User: How can a small protein grip a surface that mixes positive charges with aromatic and aliphatic side chains? That is the problem at this mostly helical site on an Imm-5-like domain-containing protein.

Target sequence: MNKPTKFKLVWTKEDKPIIELVEKTDQKTLAKWAIDCAERVMPFFEQNFPKDKRPRNAIKTLQDWIDTGVFKMSVIRKASLDAHSAARDVGKDNPARSAARTAGQAVATAHVPTHSLGAAKYALQAVYRATNPTDAEPSVAKERNWQYKHLCNLRKTK

Starting minibinder: MSILFGFKFSKVDDIFALHQAIKELKKQGLSNKEIKKILKKHLKDNPNFEIDEIDMYVDAFKA

Modelled complex:
Amino acid sequence: MNKPTKFKLVWTKEDKPIIELVEKTDQKTLAKWAIDCAERVMPFFEQNFPKDKRPRNAIKTLQDWIDTGVFKMSVIRKASLDAHSAARDVGKDNPARSAARTAGQAVATAHVPTHSLGAAKYALQAVYRATNPTDAEPSVAKERNWQYKHLCNLRKTK
Amino acid sequence: MSILFGFKFSKVDDIFALHQAIKELKKQGLSNKEIKKILKKHLKDNPNFEIDEIDMYVDAFKA
């Protein structure tokens, strides 16, 4: 009956390599990374809520900022809050909720680069929630490793 | 009306406002432990946040 250990959004020892790498990475690269982390989990939201475009719109808004360099706080804030509103319309413990929050964190990277870490962490939570209890922790570990290696790759090709 | 540390926690309703609240509390000299306790207490019923993401932000954000 009881759910296994909940995925906690606190920083752990396993997160340290990503945190250290993010601290040394420029904001545009972190924005690209946040989009890619979000894209890994967006199917959890879009398959269940195909008509709700708020999370996708947040990702598009961040991509627009990457492409143009034009920062408007009101645009970033609205896109982020709309994605988090989409998350609130989803039930708790649902991977779609975590995916929507991932998108909301991702677009906030245009304002403050550490929101890319928030996006990555919510993406891990989405994986945890989407995976049966016995495979959840291994699947999260695998996704975290992908996030780390992918950021390494993006830093090489910028 | 409960205005703690120079702002009203009911206005901390998104991650942007949360970032500002953390910066302000650190500038007032509160420790990370104190900030986590205060924010978790006042944001526990706010659906915009997962309660344990407070730890994530307090440890990550600088004043």
């Amino acid at each position: 009956m009881n759910k296994p250990t909940k995925f906690k959004l606190v920083w752990t020892k396993e997160d340290k390599p990503i945190i250290e790498l993010v601290e040394k990475t420029d904001q545009k690269t972190l924005a690209k990374w946040a989009i890619d982390c979000a894209e890994r989990v967006m199917p959890f939201f879009e398959q269940n809520f195909p008509k709700d475009k708020r999370p996708r719109n947040a990702i598009k808004t961040l991509q627009d900022w990457i492409d143009t360099g034009v920062f408007k706080m009101s645009v970033i804030r609205k896109a982020s809050l709309d994605a988090h509103s989409a998350a609130r319309d989803v039930g708790k413990d649902n991977p779609a909720r975590s995916a929507a929050r991932t998108a909301g964190q991702a677009v906030a990277t245009a304002h403050v680069p550490t929101h890319s870490l928030g996006a990555a962490k919510y993406a891990l939570q989405a994986v945890y929630r989407a995976t049966n209890p016995t495979d959840a922790e291994p699947s999260v570990a695998k996704e975290r490793n992908w996030q780390y290696k992918h950021l390494c790759n993006l830093r090489k090709t910028k | 009306m409960s205005i703690l540390f120079g702002f009203k926690f009911s206005k901390v309703d998104d991650i942007f406002a949360l970032h500002q609240a953390i910066k302000e509390l650190k500038k007032q000299g509160l420790s990370n432990k104190e900030i986590k306790k205060i924010l978790k207490k006042h944001l526990k019923d706010n659906p915009n946040f997962e309660i344990d993401e407070i730890d994530m932000y307090v440890d990550a954000f600088k004043a």

Advisor: It has to cover nonpolar surface without burying charged groups that lack a partner. The target offers R77, R88, R97 and R101 on its helices, along with L81, L117 and Y122, while a loop supplies L9 and W11. All structures and outcomes here are computed predictions, plausible but untested by experiment. Each mutant is compared with the parent sequence, meaning the best design up to that point.

User: What does E24A do to the binder?

Advisor: E24, in the binder's first helix, has no lasting contact with the target. Predicted binding is essentially unchanged, so the mutation is not kept. Alanine makes no lasting contact either, which probably explains the indifference.

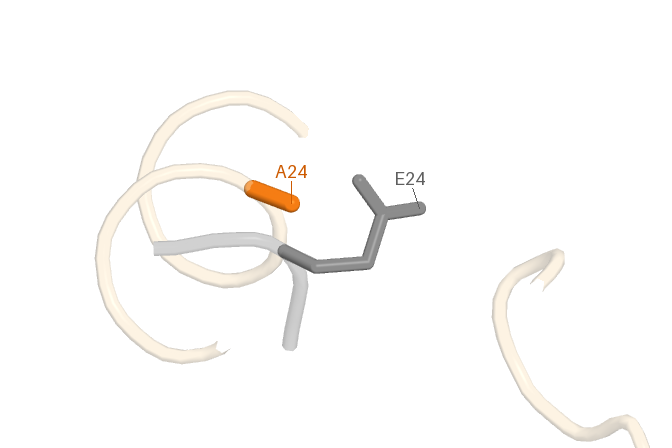
E24A, with the old side chain in gray and the new in orange; target residues, blue in close-ups, are too distant to appear here. Here and below, any dashes link polar atoms that lie close in one sampled model; the description keeps to bonds found in a majority of the models.

User: What about N48D?

Advisor: N48, in a binder loop, hydrogen-bonds to the target's R88. The mutant is predicted to bind about as well as the parent sequence, which stays. Aspartate forms a salt bridge with R88, but the cost of taking water from the charges may offset their attraction.

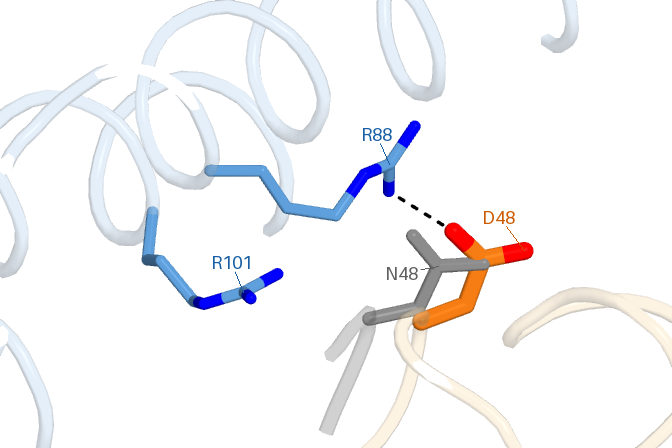
N48D beside the target's R88 and R101.

User: And P47Q, next door?

Advisor: This loop proline only grazes the target's R88. Replacing it leaves predicted binding about level, and proline stays. Q47 makes a backbone hydrogen bond with target R101, and binder Y57 settles against target Q105 and H115, so added contacts need not bring a gain.

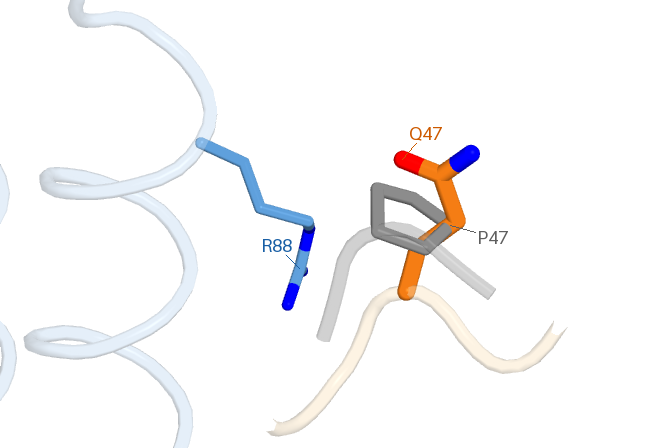
P47Q near the target's R88.

User: What happens with I15V, H19R and E50I together?

Advisor: In the first helix, I15 rests on the target's H115 and H19 on its V112, while the loop residue E50 forms salt bridges with target R97 and R101. The combination is predicted to diminish binding and is dropped. The mutant cannot be placed reliably on the target. Removing an acid and adding a base may be unfavorable near so many arginines, but no single mutation can be blamed.

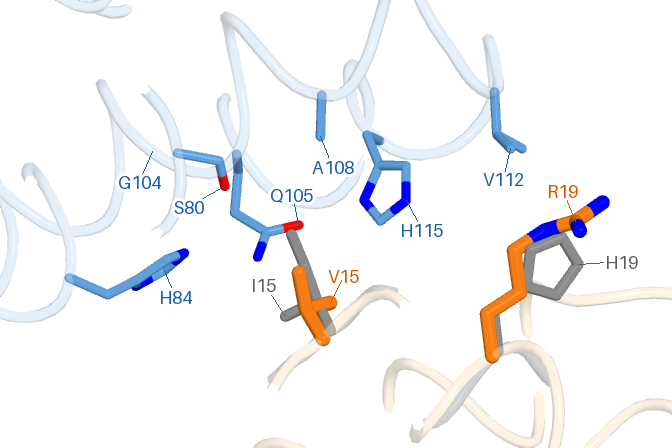
I15V and H19R among target residues including H84, V112 and H115.

User: How about H19Y, E53M and A60I?

Advisor: H19 touches the target's V112. In the binder's third helix, E53 lies against target Y122 and hydrogen-bonds to it, while A60 just reaches target W11. Together the mutations are predicted to boost binding, and this mutant becomes the parent sequence. Y19 contacts target H111 and V112, M53 brushes target L9, R101 and Y122, and I60 sits against target W11 and L117. Better coverage of nonpolar surface is a plausible reason, though the credit cannot be divided.

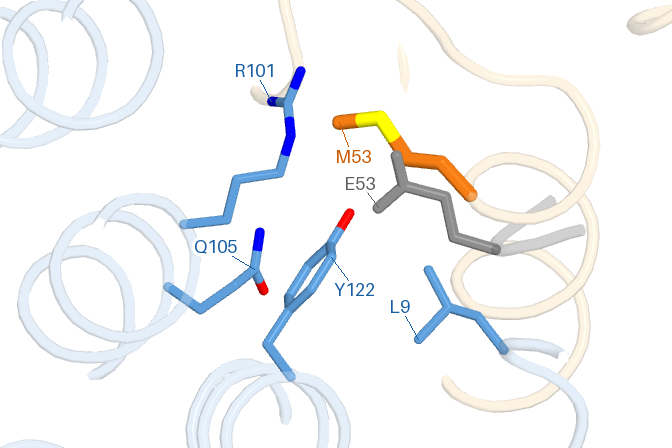
E53M with the target's L9, R101, Q105 and Y122.

User: What comes of D14N, Y57D and D59S?

Advisor: The loop residue D14 pairs with the target's R77 and touches its L81. In the third helix, Y57 leans on target Q105 and hydrogen-bonds to it, and D59 contacts target W11. This set is predicted to diminish binding greatly, so it is discarded. No dependable bound arrangement emerges. Losing the salt bridge or the aromatic ring could be responsible, but the effects are entangled.

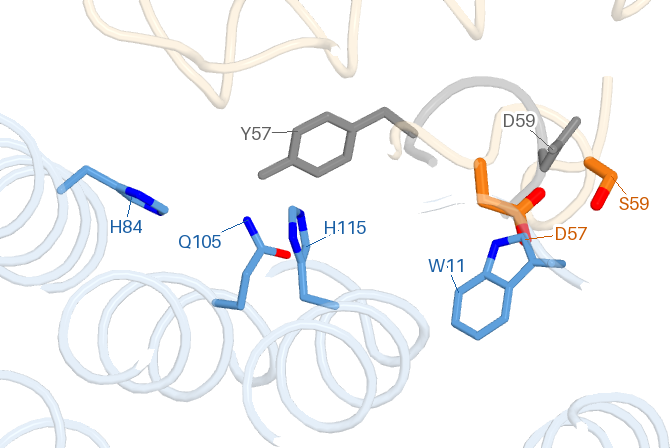
Y57D and D59S laid onto the parent sequence's pose, with target W11, H84, Q105 and H115.

User: And I15L, N48W and F61E?

Advisor: I15 now skims target S80, L81, H84, Q105 and H115, N48 grazes target R88, and the loop residue F61 rests on target H115. The prediction is diminished binding, and none of these mutations is kept. L15 meets target H84, and W48 spreads over target L81, H84 and R88, but E61 finds no stable partner. Loss of the phenylalanine may outweigh the gains, although the other mutations could also carry a cost.

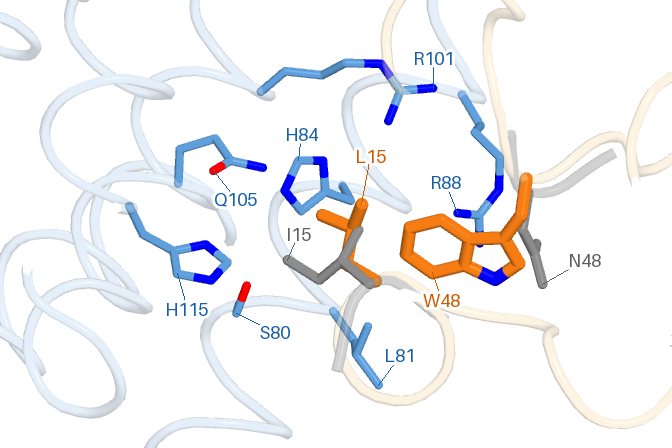
I15L and N48W with target residues including L81, H84 and R88.

User: What does M56H do?

Advisor: From the third helix, M56 nestles among the target's L9, W11, G118, K121 and Y122. Histidine is predicted to diminish binding, so methionine stays. H56 retains only W11, suggesting that a shorter, polar ring cannot follow this surface as a flexible, nonpolar chain does.

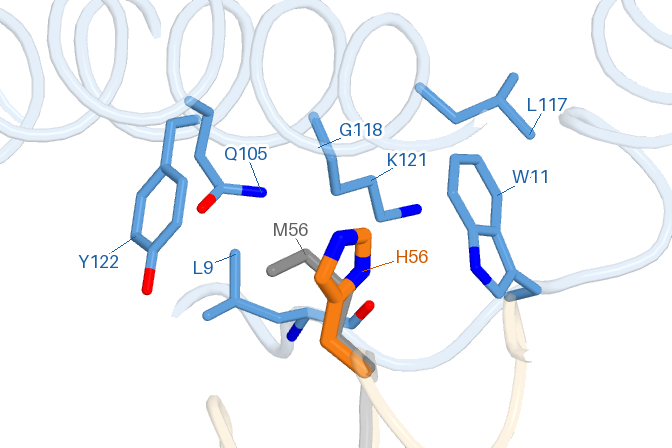
M56H amid target residues including L9, W11, K121 and Y122.

User: How does D52F fare?

Advisor: D52, in the same helix, lies against the target's L9. The mutation is predicted to diminish binding and is left behind. Phenylalanine keeps L9 and adds target Y122, while binder E50 gains packing against target R101 and binder F16 loses target L81. These contacts do not clearly explain the result, though giving up a negative charge near a basic site may matter.

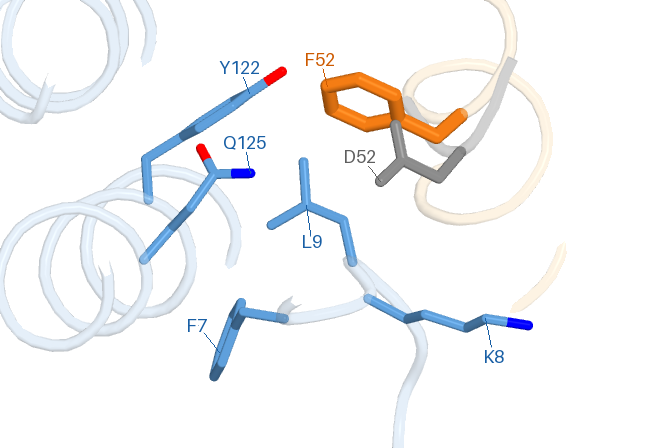
D52F with the target's F7, K8, L9, Y122 and Q125.

User: What about I15Y?

Advisor: I15 makes only glancing contacts, including with target H84 and Q105. With tyrosine, predicted binding hardly moves, and isoleucine is retained. The ring presses on both residues and hydrogen-bonds to target Y122. However, binder F16 loses target L81 and binder M56 loses target G118, so gains and losses may cancel.

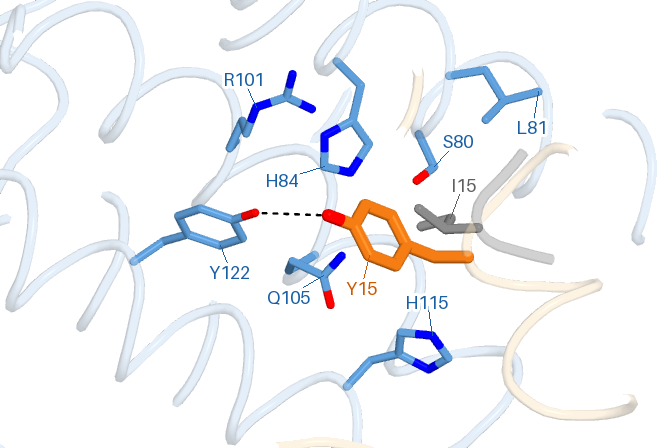
I15Y among target residues including H84, Q105 and Y122.

User: And Y19V?

Advisor: Y19 lies against the target's H111 and V112. Valine is predicted to boost binding, and it joins the parent sequence. V19 itself only brushes target H115, while binder M53 now rests against target R101. The smaller side chain may let the binder seat better, but its own contacts do not explain the gain.

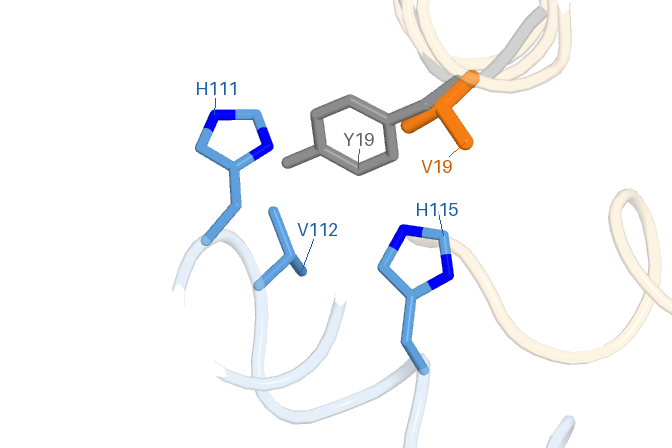
Y19V beside the target's H111, V112 and H115.

User: What happens with N48R?

Advisor: N48 still only grazes the target's R88. The mutation is predicted to be roughly neutral for binding and is not adopted. It puts a positive charge close to R88. Since aspartate also makes little difference, charge at this position seems unimportant.

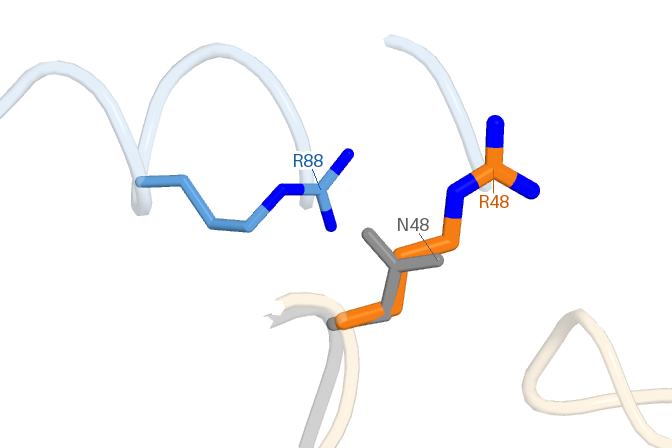
N48R next to the target's R88.

User: How about I60M?

Advisor: I60 contacts the target's W11, T114 and L117. A boost in binding is predicted, and methionine is carried forward. M60 holds on to W11 and L117 and trades T114 for target G118, while binder M56 gives up G118 and binder D59 gives up W11. An unbranched chain probably fits better over glycine, whose lack of a side chain leaves room on the helix surface.

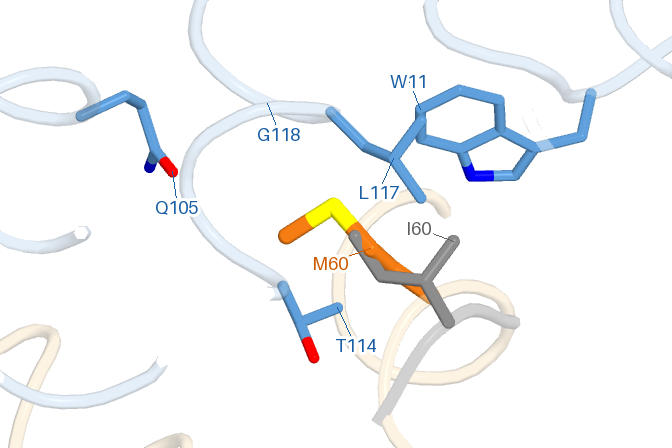
I60M with the target's W11, Q105, T114, L117 and G118.

User: What does I15W do?

Advisor: In the current parent sequence, I15 sits against the target's H84. Tryptophan is predicted to diminish binding sharply, so isoleucine remains. W15 still touches H84, but the interface shifts. Despite some new contacts, binder F16, M53 and M56 lose target L81, R101 and Y122, respectively. Given that tyrosine is tolerated in an earlier parent sequence, the larger double ring may exceed the available space.

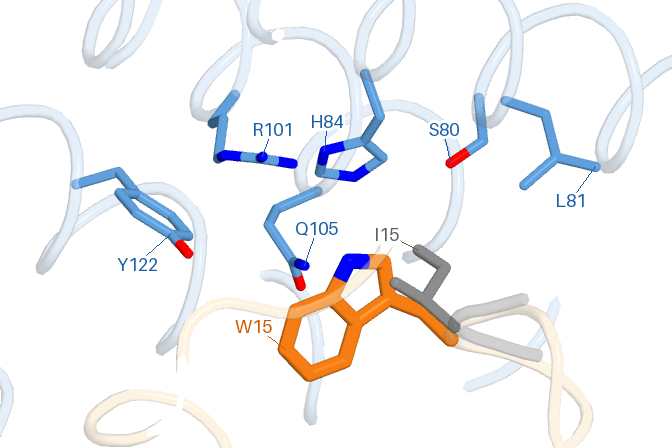
I15W among target residues including L81, H84, R101 and Y122.

User: And M56V?

Advisor: M56 touches the target's L9, W11, K121 and Y122 and has a backbone hydrogen bond with W11. Predicted binding is greatly diminished, and the mutant is set aside. Valine reaches only L9, and binder I15, M53 and M60 also lose contacts, though others form. As with histidine, the side chain seems too short, so being nonpolar is apparently not enough.

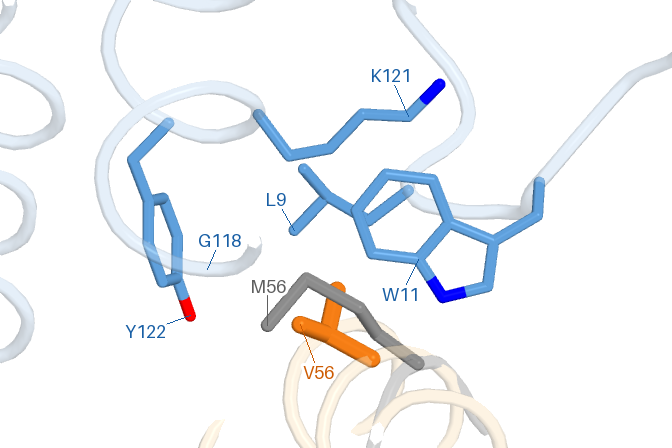
M56V with the target's L9, W11, G118, K121 and Y122.

User: What comes of M60P?

Advisor: M60 covers the target's W11, L117 and G118. This mutation is predicted to diminish binding severely and is not kept. The modelled complex is too uncertain to assign contacts. Proline lacks both methionine's reach and a backbone NH, so it may remove packing and distort the third helix.

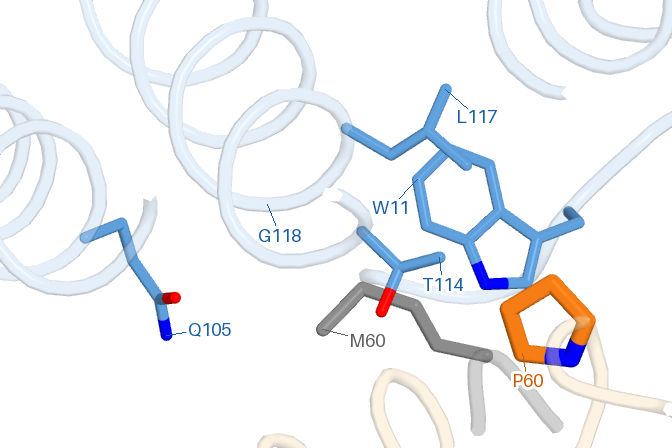
M60P with the target's W11, Q105, T114, L117 and G118.

User: How does N48H fare?

Advisor: N48 makes marginal contact with the target's R88. With histidine, the prediction is diminished binding, so asparagine stays. The ring lies against R88, while binder F16 loses target A108. A peripheral contact may come at the expense of a more central one.

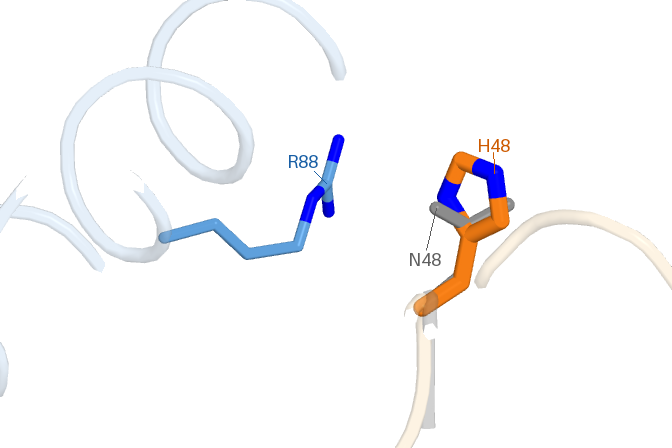
N48H beside the target's R88.

User: What about M60A?

Advisor: M60 rests on the target's W11, L117 and G118. Alanine is predicted to diminish binding greatly, and methionine is retained. The mutant has no well-defined position on the target. Because alanine suits helices, lost side-chain packing is the likelier cause, and it could account for much of proline's effect too.

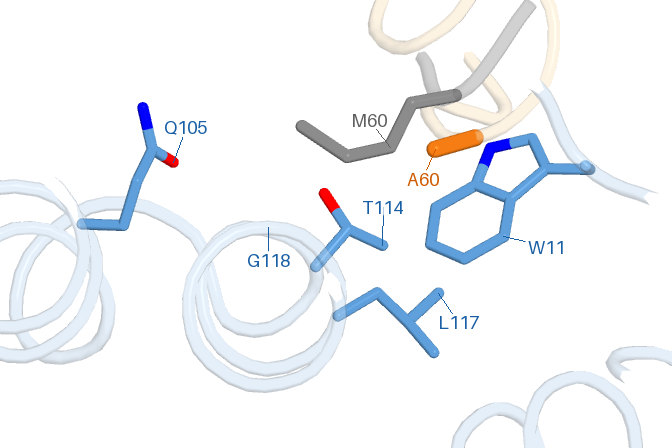
M60A with the target's W11, Q105, T114, L117 and G118.

User: Which design is best overall?

Advisor: It is the one carrying H19V, E53M and A60M relative to the start, a combination predicted to boost binding greatly.

Final sequence: MSILFGFKFSKVDDIFALVQAIKELKKQGLSNKEIKKILKKHLKDNPNFEIDMIDMYVDMFKA

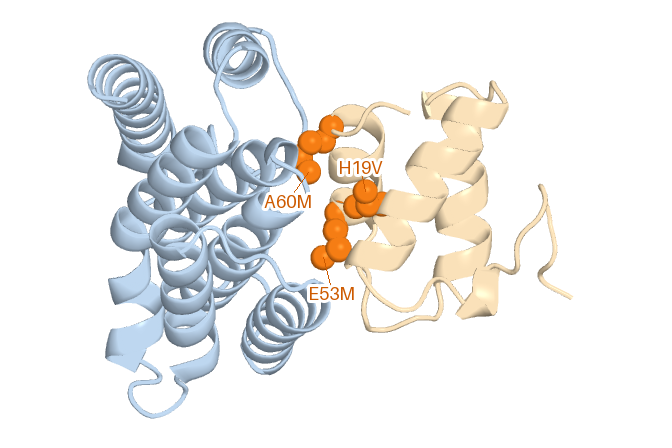
The whole final complex, with the target in pale blue, the binder in pale orange and side chains that differ from the start as orange spheres.

User: So what does this target want from a binder?

Advisor: The predictions favor long, flexible, nonpolar side chains at binder positions 56 and 60, where methionines span the target's L9 and W11 loop and its helix from L117 to Y122. In the binder's first helix, they favor a small valine at 19 and accept isoleucine or tyrosine at 15, against target H84.

Other positions contribute to the modelled interface but are never mutated alone. The binder's aromatic F16 lies among target M73, R77, S80, L81 and A108, and its acidic E50 pairs with target R97 and R101. Binder M53 rests on target R101, binder Y57 hydrogen-bonds to target Q105, and binder F61 covers target V112, T114 and H115.

In the binder, the predictions argue against shorter side chains at 56 and 60, proline at 60, tryptophan at 15, phenylalanine at 52 and histidine at 48. Changing the charge at 24 or 48 offers little, and a new contact is worth judging by what it displaces elsewhere.